# Designing a minibinder against BrxF

The target was the BREX-3 system P-loop-containing protein BrxF from Keratinibaculum paraultunense.

Target sequence: MGFICDLSEGKRLMERNGDHIVISCLPLDTVKSTFNEFSILHLGEILSKELLKIDKSHRNLAVETTLRQILASNDKRELIITDIDILFNPAYRLDVIKLFIQLARNRKIIVQWPGEIDFQYLIYSTPEYEDYRRYSIKDYDIICLR

Starting binder sequence: MDKEVKLFLAEQSLSMLESGAIKSPEAFISILAKYSEAGAAALEAVEESGYDTEVIKKALREIIKES

Here is the predicted structure of the unmutated complex.
Amino acid sequence: MGFICDLSEGKRLMERNGDHIVISCLPLDTVKSTFNEFSILHLGEILSKELLKIDKSHRNLAVETTLRQILASNDKRELIITDIDILFNPAYRLDVIKLFIQLARNRKIIVQWPGEIDFQYLIYSTPEYEDYRRYSIKDYDIICLR
Amino acid sequence: MDKEVKLFLAEQSLSMLESGAIKSPEAFISILAKYSEAGAAALEAVEESGYDTEVIKKALREIIKES
């Protein structure tokens, strides 16, 4: 069951053994300085490079597989993943939170959230847009930093 | 940033804005501004407009045109 905590509690929880997934709404520089042992993956750039190798007619269906391959080829156990906005393209039809939970197996990841937390929800965009997403935090096994 | 990646991000952002699919590609424009004089100038204009959608589209078209 997911929950919201502050930076100091989040750091303490991440020091525990095992897999962890954190969704951060804090400034990236704060996250980088607090978790300075973590490597940074600039997803917007690296995913785009890999998608450009795929024929245009197949790209939309290949995004999830391509992202999984990027993470599978990365040997770092501790990652900050940033620039995830590309994943919210409606044509990709991804459950972004569920996907990152799966990608966090056997590692510790911090996902830099480009949206916000509103009460008990992770929010991306606004309801009048097709890229709008709302995730009930309690429905996922995630730690959210605010 | 690779020229091809920059073009891909600009084209994706423009396509999504023109369809009404997304709110704003501020993150994409900010990334593009780090690697292009045209992107930096475009970011300034976008910020001055208060992130007006038509100013953003014009900026993205100029970045694409330069490629």

All structures and binding effects described here were computed, and would need confirming by experiment.

## The binder's first two helices

The Ile22Asn mutant was predicted to engage the target far more strongly than the starting design, and it became the parent sequence. The starting design could not be placed reliably on BrxF. In the mutant, Asn22, at the beginning of helix 2, lay against target Tyr129 and hydrogen-bonded through its backbone to target Asp131. Asparagine adopts turn conformations more readily than isoleucine, so it may have helped position this backbone.

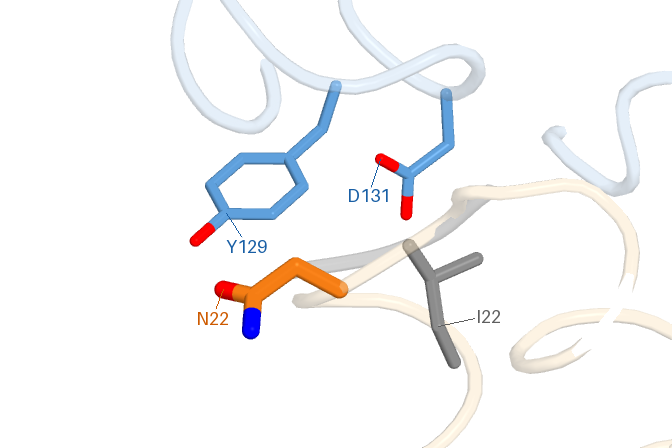
Ile22Asn beside target Tyr129 and Asp131, with the old side chain gray, the new one orange and target residues blue. Here and below, any dashes link polar atoms that lie close in one sampled model; some don't hold up in repeat predictions, and the text doesn't count them.

For Phe28Leu/Ala45Met/Glu48Asp, the predicted effect on binding was favorable, and all three substitutions were carried forward. In helix 2, Phe28 had touched target Asp85 and Ile86, whereas Leu28 touched only Ile86, a natural partner for an aliphatic side chain. Binder Gln12 also gained a hydrogen bond to target Asn89. Binder positions 45 and 48, in helix 3, had no lasting contact before or after, though their contribution could not be excluded.

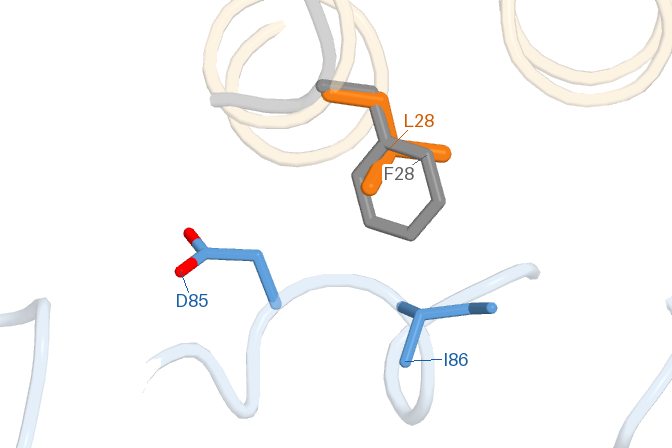
Phe28Leu with target Asp85 and Ile86.

The Val5Thr/Ser13Gly/Ile56Val mutant was predicted to bind more tightly than the parent sequence, which it replaced. In helix 1, Val5 had rested on target Lys49, and Thr5 reached target Glu45 as well. Threonine resembles valine in shape but carries a hydroxyl, which plausibly suited these charged neighbors. Binder positions 13 and 56 stayed out of steady contact, while binder Lys34 gained a salt bridge to target Asp83. No single substitution could be credited.

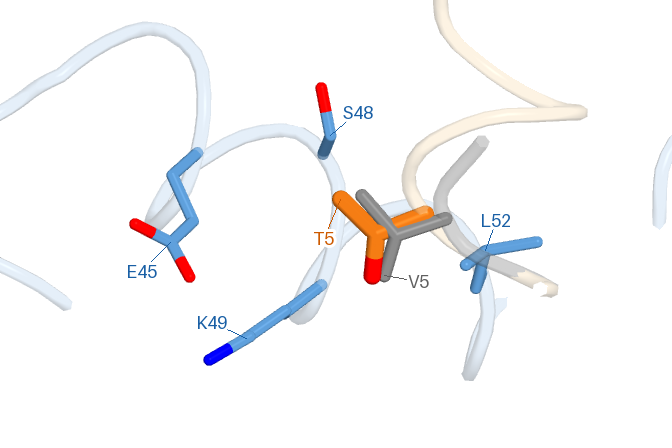
Val5Thr with target Glu45, Ser48, Lys49 and Leu52.

## The face of helix 2 and its neighbors

With the parent sequence as the baseline, Ala27Lys sharply lowered predicted affinity and was discarded. Ala27, in helix 2, had sat against target Asp85, and with lysine there the binder had no dependable pose. A positive charge beside an aspartate looks attractive, but a salt bridge needs room. The alanine's methyl group probably occupied a space too tight for a long side chain.

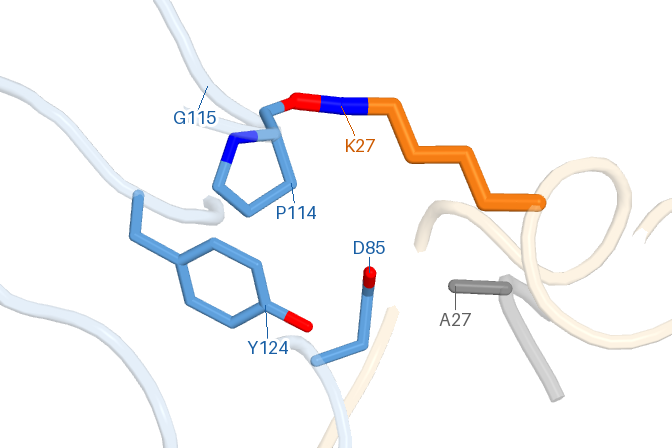
Ala27Lys with target Asp85, Pro114, Gly115 and Tyr124.

Predicted engagement fell steeply with Phe8Leu/Ser24Glu/Pro25Asn, which was set aside. In helix 1, Phe8 had spanned target Ser48, Leu51, Leu52 and Arg59, but the smaller Leu8 reached only Ser48 and Leu52. In helix 2, Ser24 had hydrogen-bonded to target Tyr124 and Asp131. Glu24 held neither, perhaps because its longer, acidic side chain was repelled by the aspartate. Asn25 bonded to target Tyr124, where Pro25 had only grazed target Asp131.

Elsewhere, binder Gln12 traded its bond to target Asn89 for packing on Ile86, and binder Ser15 took up Asn89. Binder Thr5 and Lys23 lost their contacts with target Lys49 and Pro114, respectively. The new interactions apparently did not offset these losses.

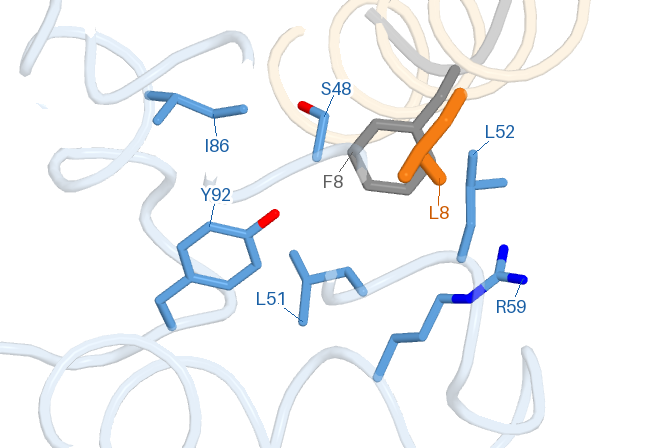
Phe8Leu with target Ser48, Leu51, Leu52, Arg59, Ile86 and Tyr92.

The computed effect of Lys23Tyr was strongly unfavorable for binding, so lysine stayed. Near the start of helix 2, Lys23 had lain along target Tyr124 and Ser125, hydrogen-bonded to the backbone of target Pro114, and used its own backbone to bond to target Asp131. The mutant had no clear binding position. A rigid ring presumably could not replace a flexible chain with a hydrogen-bond donor at its tip.

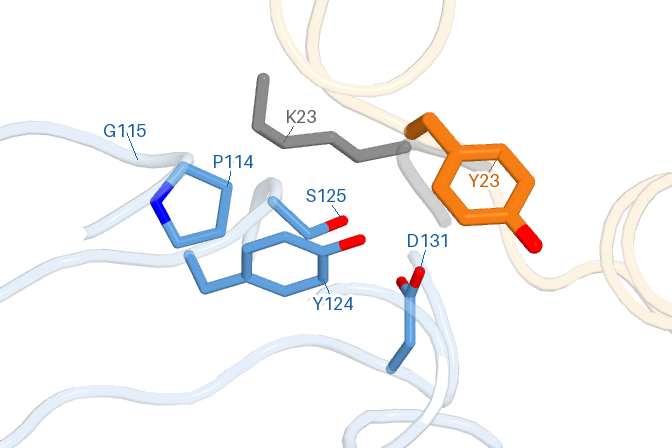
Lys23Tyr with target Pro114, Gly115, Tyr124, Ser125 and Asp131.

The Thr5Glu/Ala27Lys/Leu28Phe mutant was expected to bind far less tightly than the parent sequence and was dropped. The original residues had touched target Glu45 and Lys49, Asp85, and Ile86, respectively, but the mutant could not be placed with confidence. Ala27Lys had done as much by itself, so this result said little about the other substitutions.

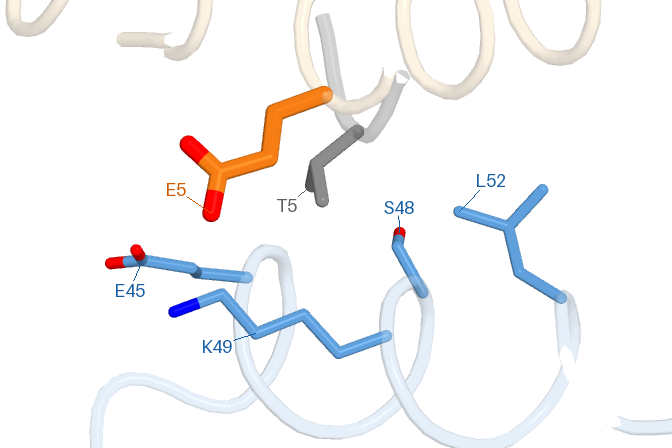
Thr5Glu, overlaid on the earlier design's pose, with target Glu45, Ser48, Lys49 and Leu52.

## Along helix 1 and across the helix pair

Against the same baseline, Gln12Glu/Ile31Leu raised predicted affinity and became the new parent sequence. In helix 1, Glu12 kept the hydrogen bonds that Gln12 had made to target Asn89 and Tyr92, and a carboxylate may have accepted them more strongly than an amide. In helix 2, Ile31 had touched target Asp83, whereas Leu31 settled against target Gly44, whose lack of a side chain lets a neighbor approach closely. Either change, or both, could have produced the gain.

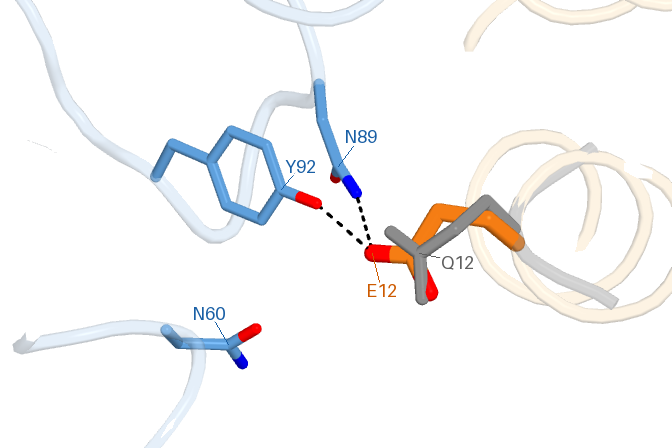
Gln12Glu with target Asn60, Asn89 and Tyr92.

The Met16Ala/Ala27Gly mutant's predicted hold on the target weakened greatly, and it was not kept. Met16 had reached from helix 1 to target Ile86 and Asn89, and Ala27 had met target Asp85. With both shortened, no convincing pose remained. Both substitutions removed packing surface, and glycine may also have loosened helix 2.

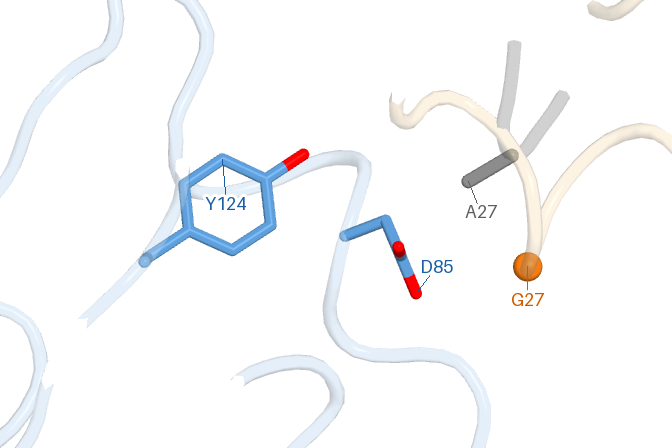
Ala27Gly with target Asp85 and Tyr124.

For Leu9Tyr/Ala21Leu, the modelled effect on binding was highly unfavorable, and the parent sequence stood. Leu9, in helix 1, had leaned on target Ser48, while Ala21, in the loop after that helix, had nestled against target Pro90 and Asp131. The mutant found no reliable position. Both replacements added bulk at existing contacts, so crowding at either was plausible.

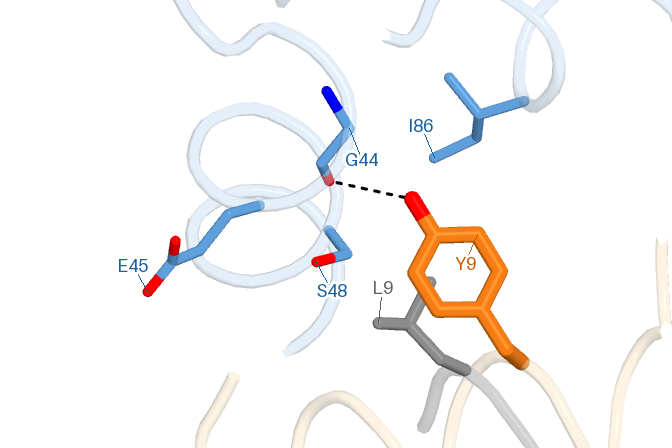
Leu9Tyr with target Gly44, Glu45, Ser48 and Ile86.

Taken alone, Met1Val was expected to make binding weaker, and methionine was retained. Both residues, at the binder's N-terminus, touched target Glu45, and the mutant even added a hydrogen bond from binder Tyr35 to that glutamate. The contacts did not explain the decline.

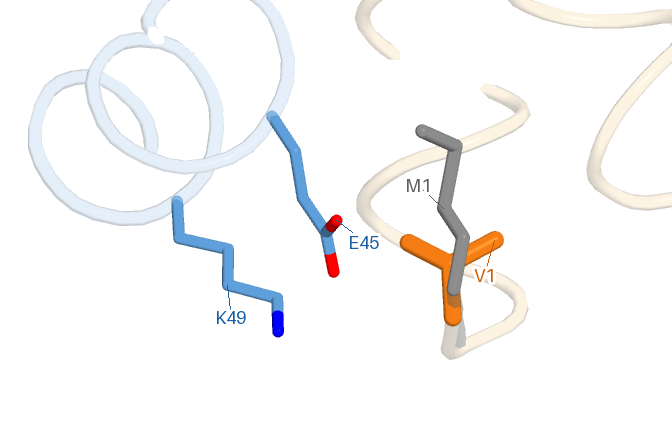
Met1Val with target Glu45 and Lys49.

## The connecting loop and the helices beside it

Relative to the parent sequence, Ala21Val greatly reduced predicted affinity and was rejected. Val21 gave up alanine's contacts with target Pro90 and Asp131, instead touching target Tyr129 and making a backbone-to-backbone hydrogen bond with target Glu130. Binder Met16 lost target Ile86, binder Ser19 lost Pro90, and binder Asn22 lost its backbone bond to Asp131. The larger side chain seemed to have displaced the loop, showing how a small addition can disturb several neighbors.

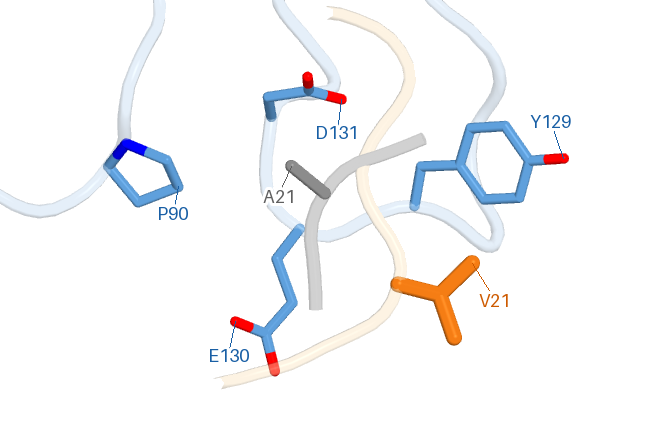
Ala21Val with target Pro90, Tyr129, Glu130 and Asp131.

With Met16Phe/Lys23Thr, modelled engagement faded badly, and neither substitution was adopted. The mutant lacked a trustworthy pose. Phenylalanine may have been too rigid to follow Met16 against target Ile86 and Asn89, and threonine was probably too short to reach the backbone of target Pro114. Like Lys23Tyr, this was consistent with a need for lysine's length and flexibility, although the position 16 change clouded the comparison.

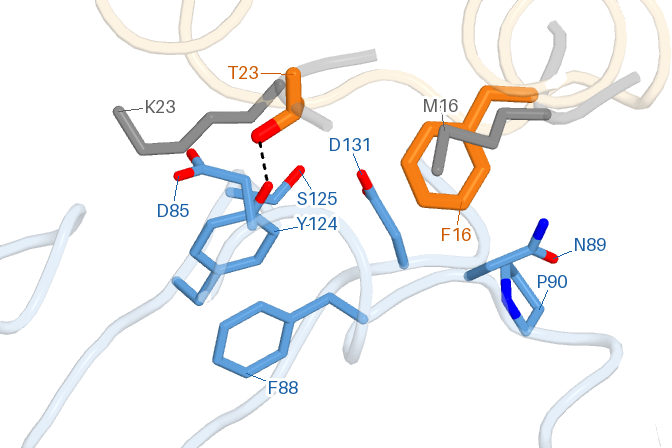
Lys23Thr and Met16Phe with target Asp85, Phe88, Asn89, Pro90, Tyr124, Ser125 and Asp131.

The predicted effect of Glu12Tyr/Ala21Leu on binding was severely unfavorable, leaving the parent sequence unchanged. No well-defined complex emerged. Tyrosine removed the carboxylate that had bonded to target Asn89 and Tyr92, while leucine again enlarged the residue beside target Pro90 and Asp131. Given the Ala21Val result, crowding in the loop might have been sufficient.

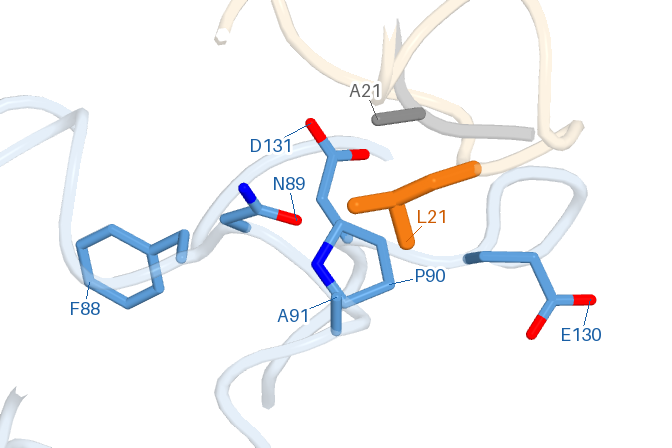
Ala21Leu, overlaid on the earlier design's pose, with target Phe88, Asn89, Pro90, Ala91, Glu130 and Asp131.

The Asp2Met/Leu9Val/Ser19Leu mutant was predicted to bind much more loosely than the parent sequence and went no further. Asp2 had made no lasting contact, but Leu9 had touched target Ser48, and Ser19, at the end of helix 1, had touched target Pro90. The mutant's placement was uncertain. Valine may have fallen short of Ser48, or leucine may have crowded Pro90.

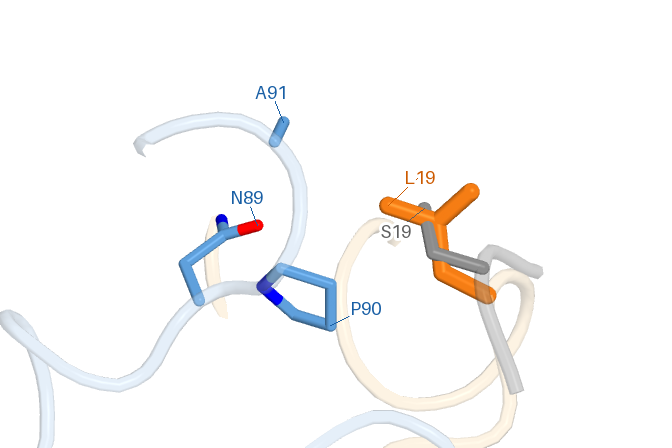
Ser19Leu with target Asn89, Pro90 and Ala91.

Compared with the parent sequence, Ala27Gln/Leu28Tyr/Tyr35Gln cut computed affinity substantially and was not carried forward. Gln27 and Tyr28 still met target Asp85 and Ile86, respectively, while Gln35 lost tyrosine's faint contact with target Glu45. In helix 1, however, Glu12, Met16 and Ser19 lost target Tyr92, Ile86 and Pro90, respectively. The bulkier residues on helix 2 may have wedged the neighboring helix away from the target.

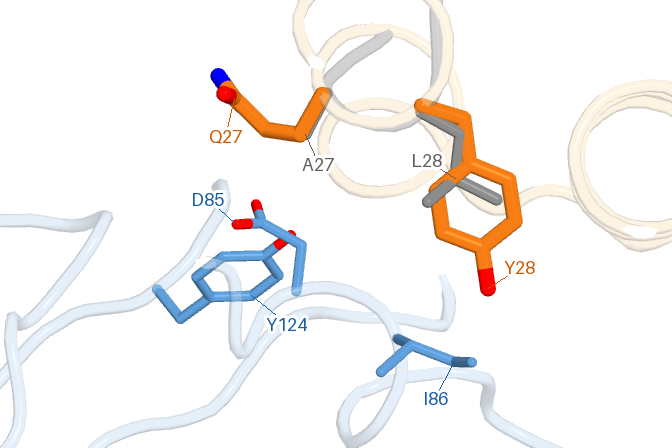
Ala27Gln and Leu28Tyr with target Asp85, Ile86 and Tyr124.

The Ala21Asn/Lys23Tyr/Lys34Asn mutant was expected to engage the target far more weakly, and it was discarded. It enlarged the loop residue facing target Pro90 and Asp131, replaced the lysine that reached target Pro114, and removed the charge that paired with target Asp83. No credible pose remained. Because Lys23Tyr alone had the same consequence, the cost of losing that salt bridge stayed unknown.

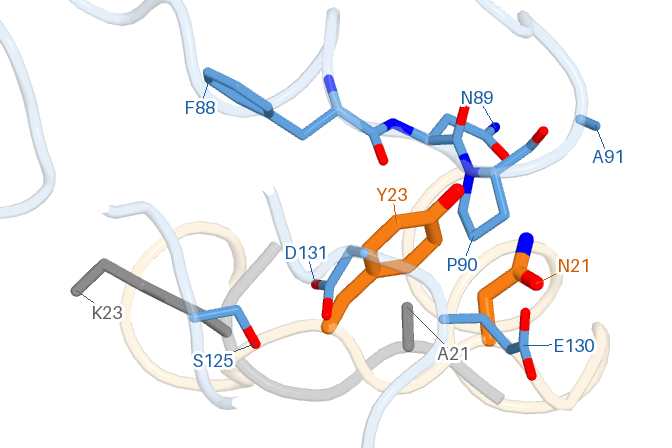
Lys23Tyr and Ala21Asn, overlaid on the earlier design's pose, with target Phe88, Asn89, Pro90, Ala91, Ser125, Glu130 and Asp131.

## The whole interface

The best design was the parent sequence established by Gln12Glu/Ile31Leu, which also carried Ile22Asn, Phe28Leu/Ala45Met/Glu48Asp and Val5Thr/Ser13Gly/Ile56Val. It had a confidently modelled interface and was predicted to bind far better than the starting design.

Final binder sequence: MDKETKLFLAEEGLSMLESGANKSPEALISLLAKYSEAGAAALEMVEDSGYDTEVVKKALREIIKES

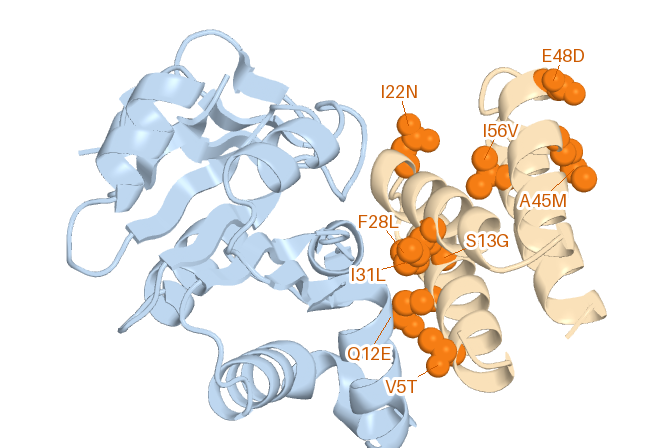
The final complex, with the target pale blue, the binder pale orange and side chains that differ from the start as orange spheres.

The predictions favored a closely fitted loop and start of helix 2 against target Tyr124, Ser125 and Tyr129 to Asp131, held largely by backbone hydrogen bonds. Single substitutions gave the clearest evidence on the binder's side chains: small alanines at 21 and 27, asparagine over isoleucine at 22, and a long, flexible lysine at 23. A short, polar Ser24 completed the network around target Asp131.

Other preferences rested mostly on combined substitutions and were less certain. Along helix 1, the favored binder had Thr5 beside target Lys49, aromatic Phe8 across target Leu51, Leu52 and Arg59, and Leu9 on target Ser48. Glu12 supplied an acceptor for target Asn89 and Tyr92, and a small Ser19 met target Pro90. Aliphatic Met16 and Leu28 covered target Ile86, Leu31 lay on target Gly44, and positively charged Lys34 paired with target Asp83. At the N-terminus, methionine was preferred to valine.

Above all, the predictions argued against enlarging binder positions 21 and 27, even to offer a complementary charge, and against replacing Lys23. They also cautioned, more tentatively, against shortening Phe8 or Met16 and placing an acid at binder position 24.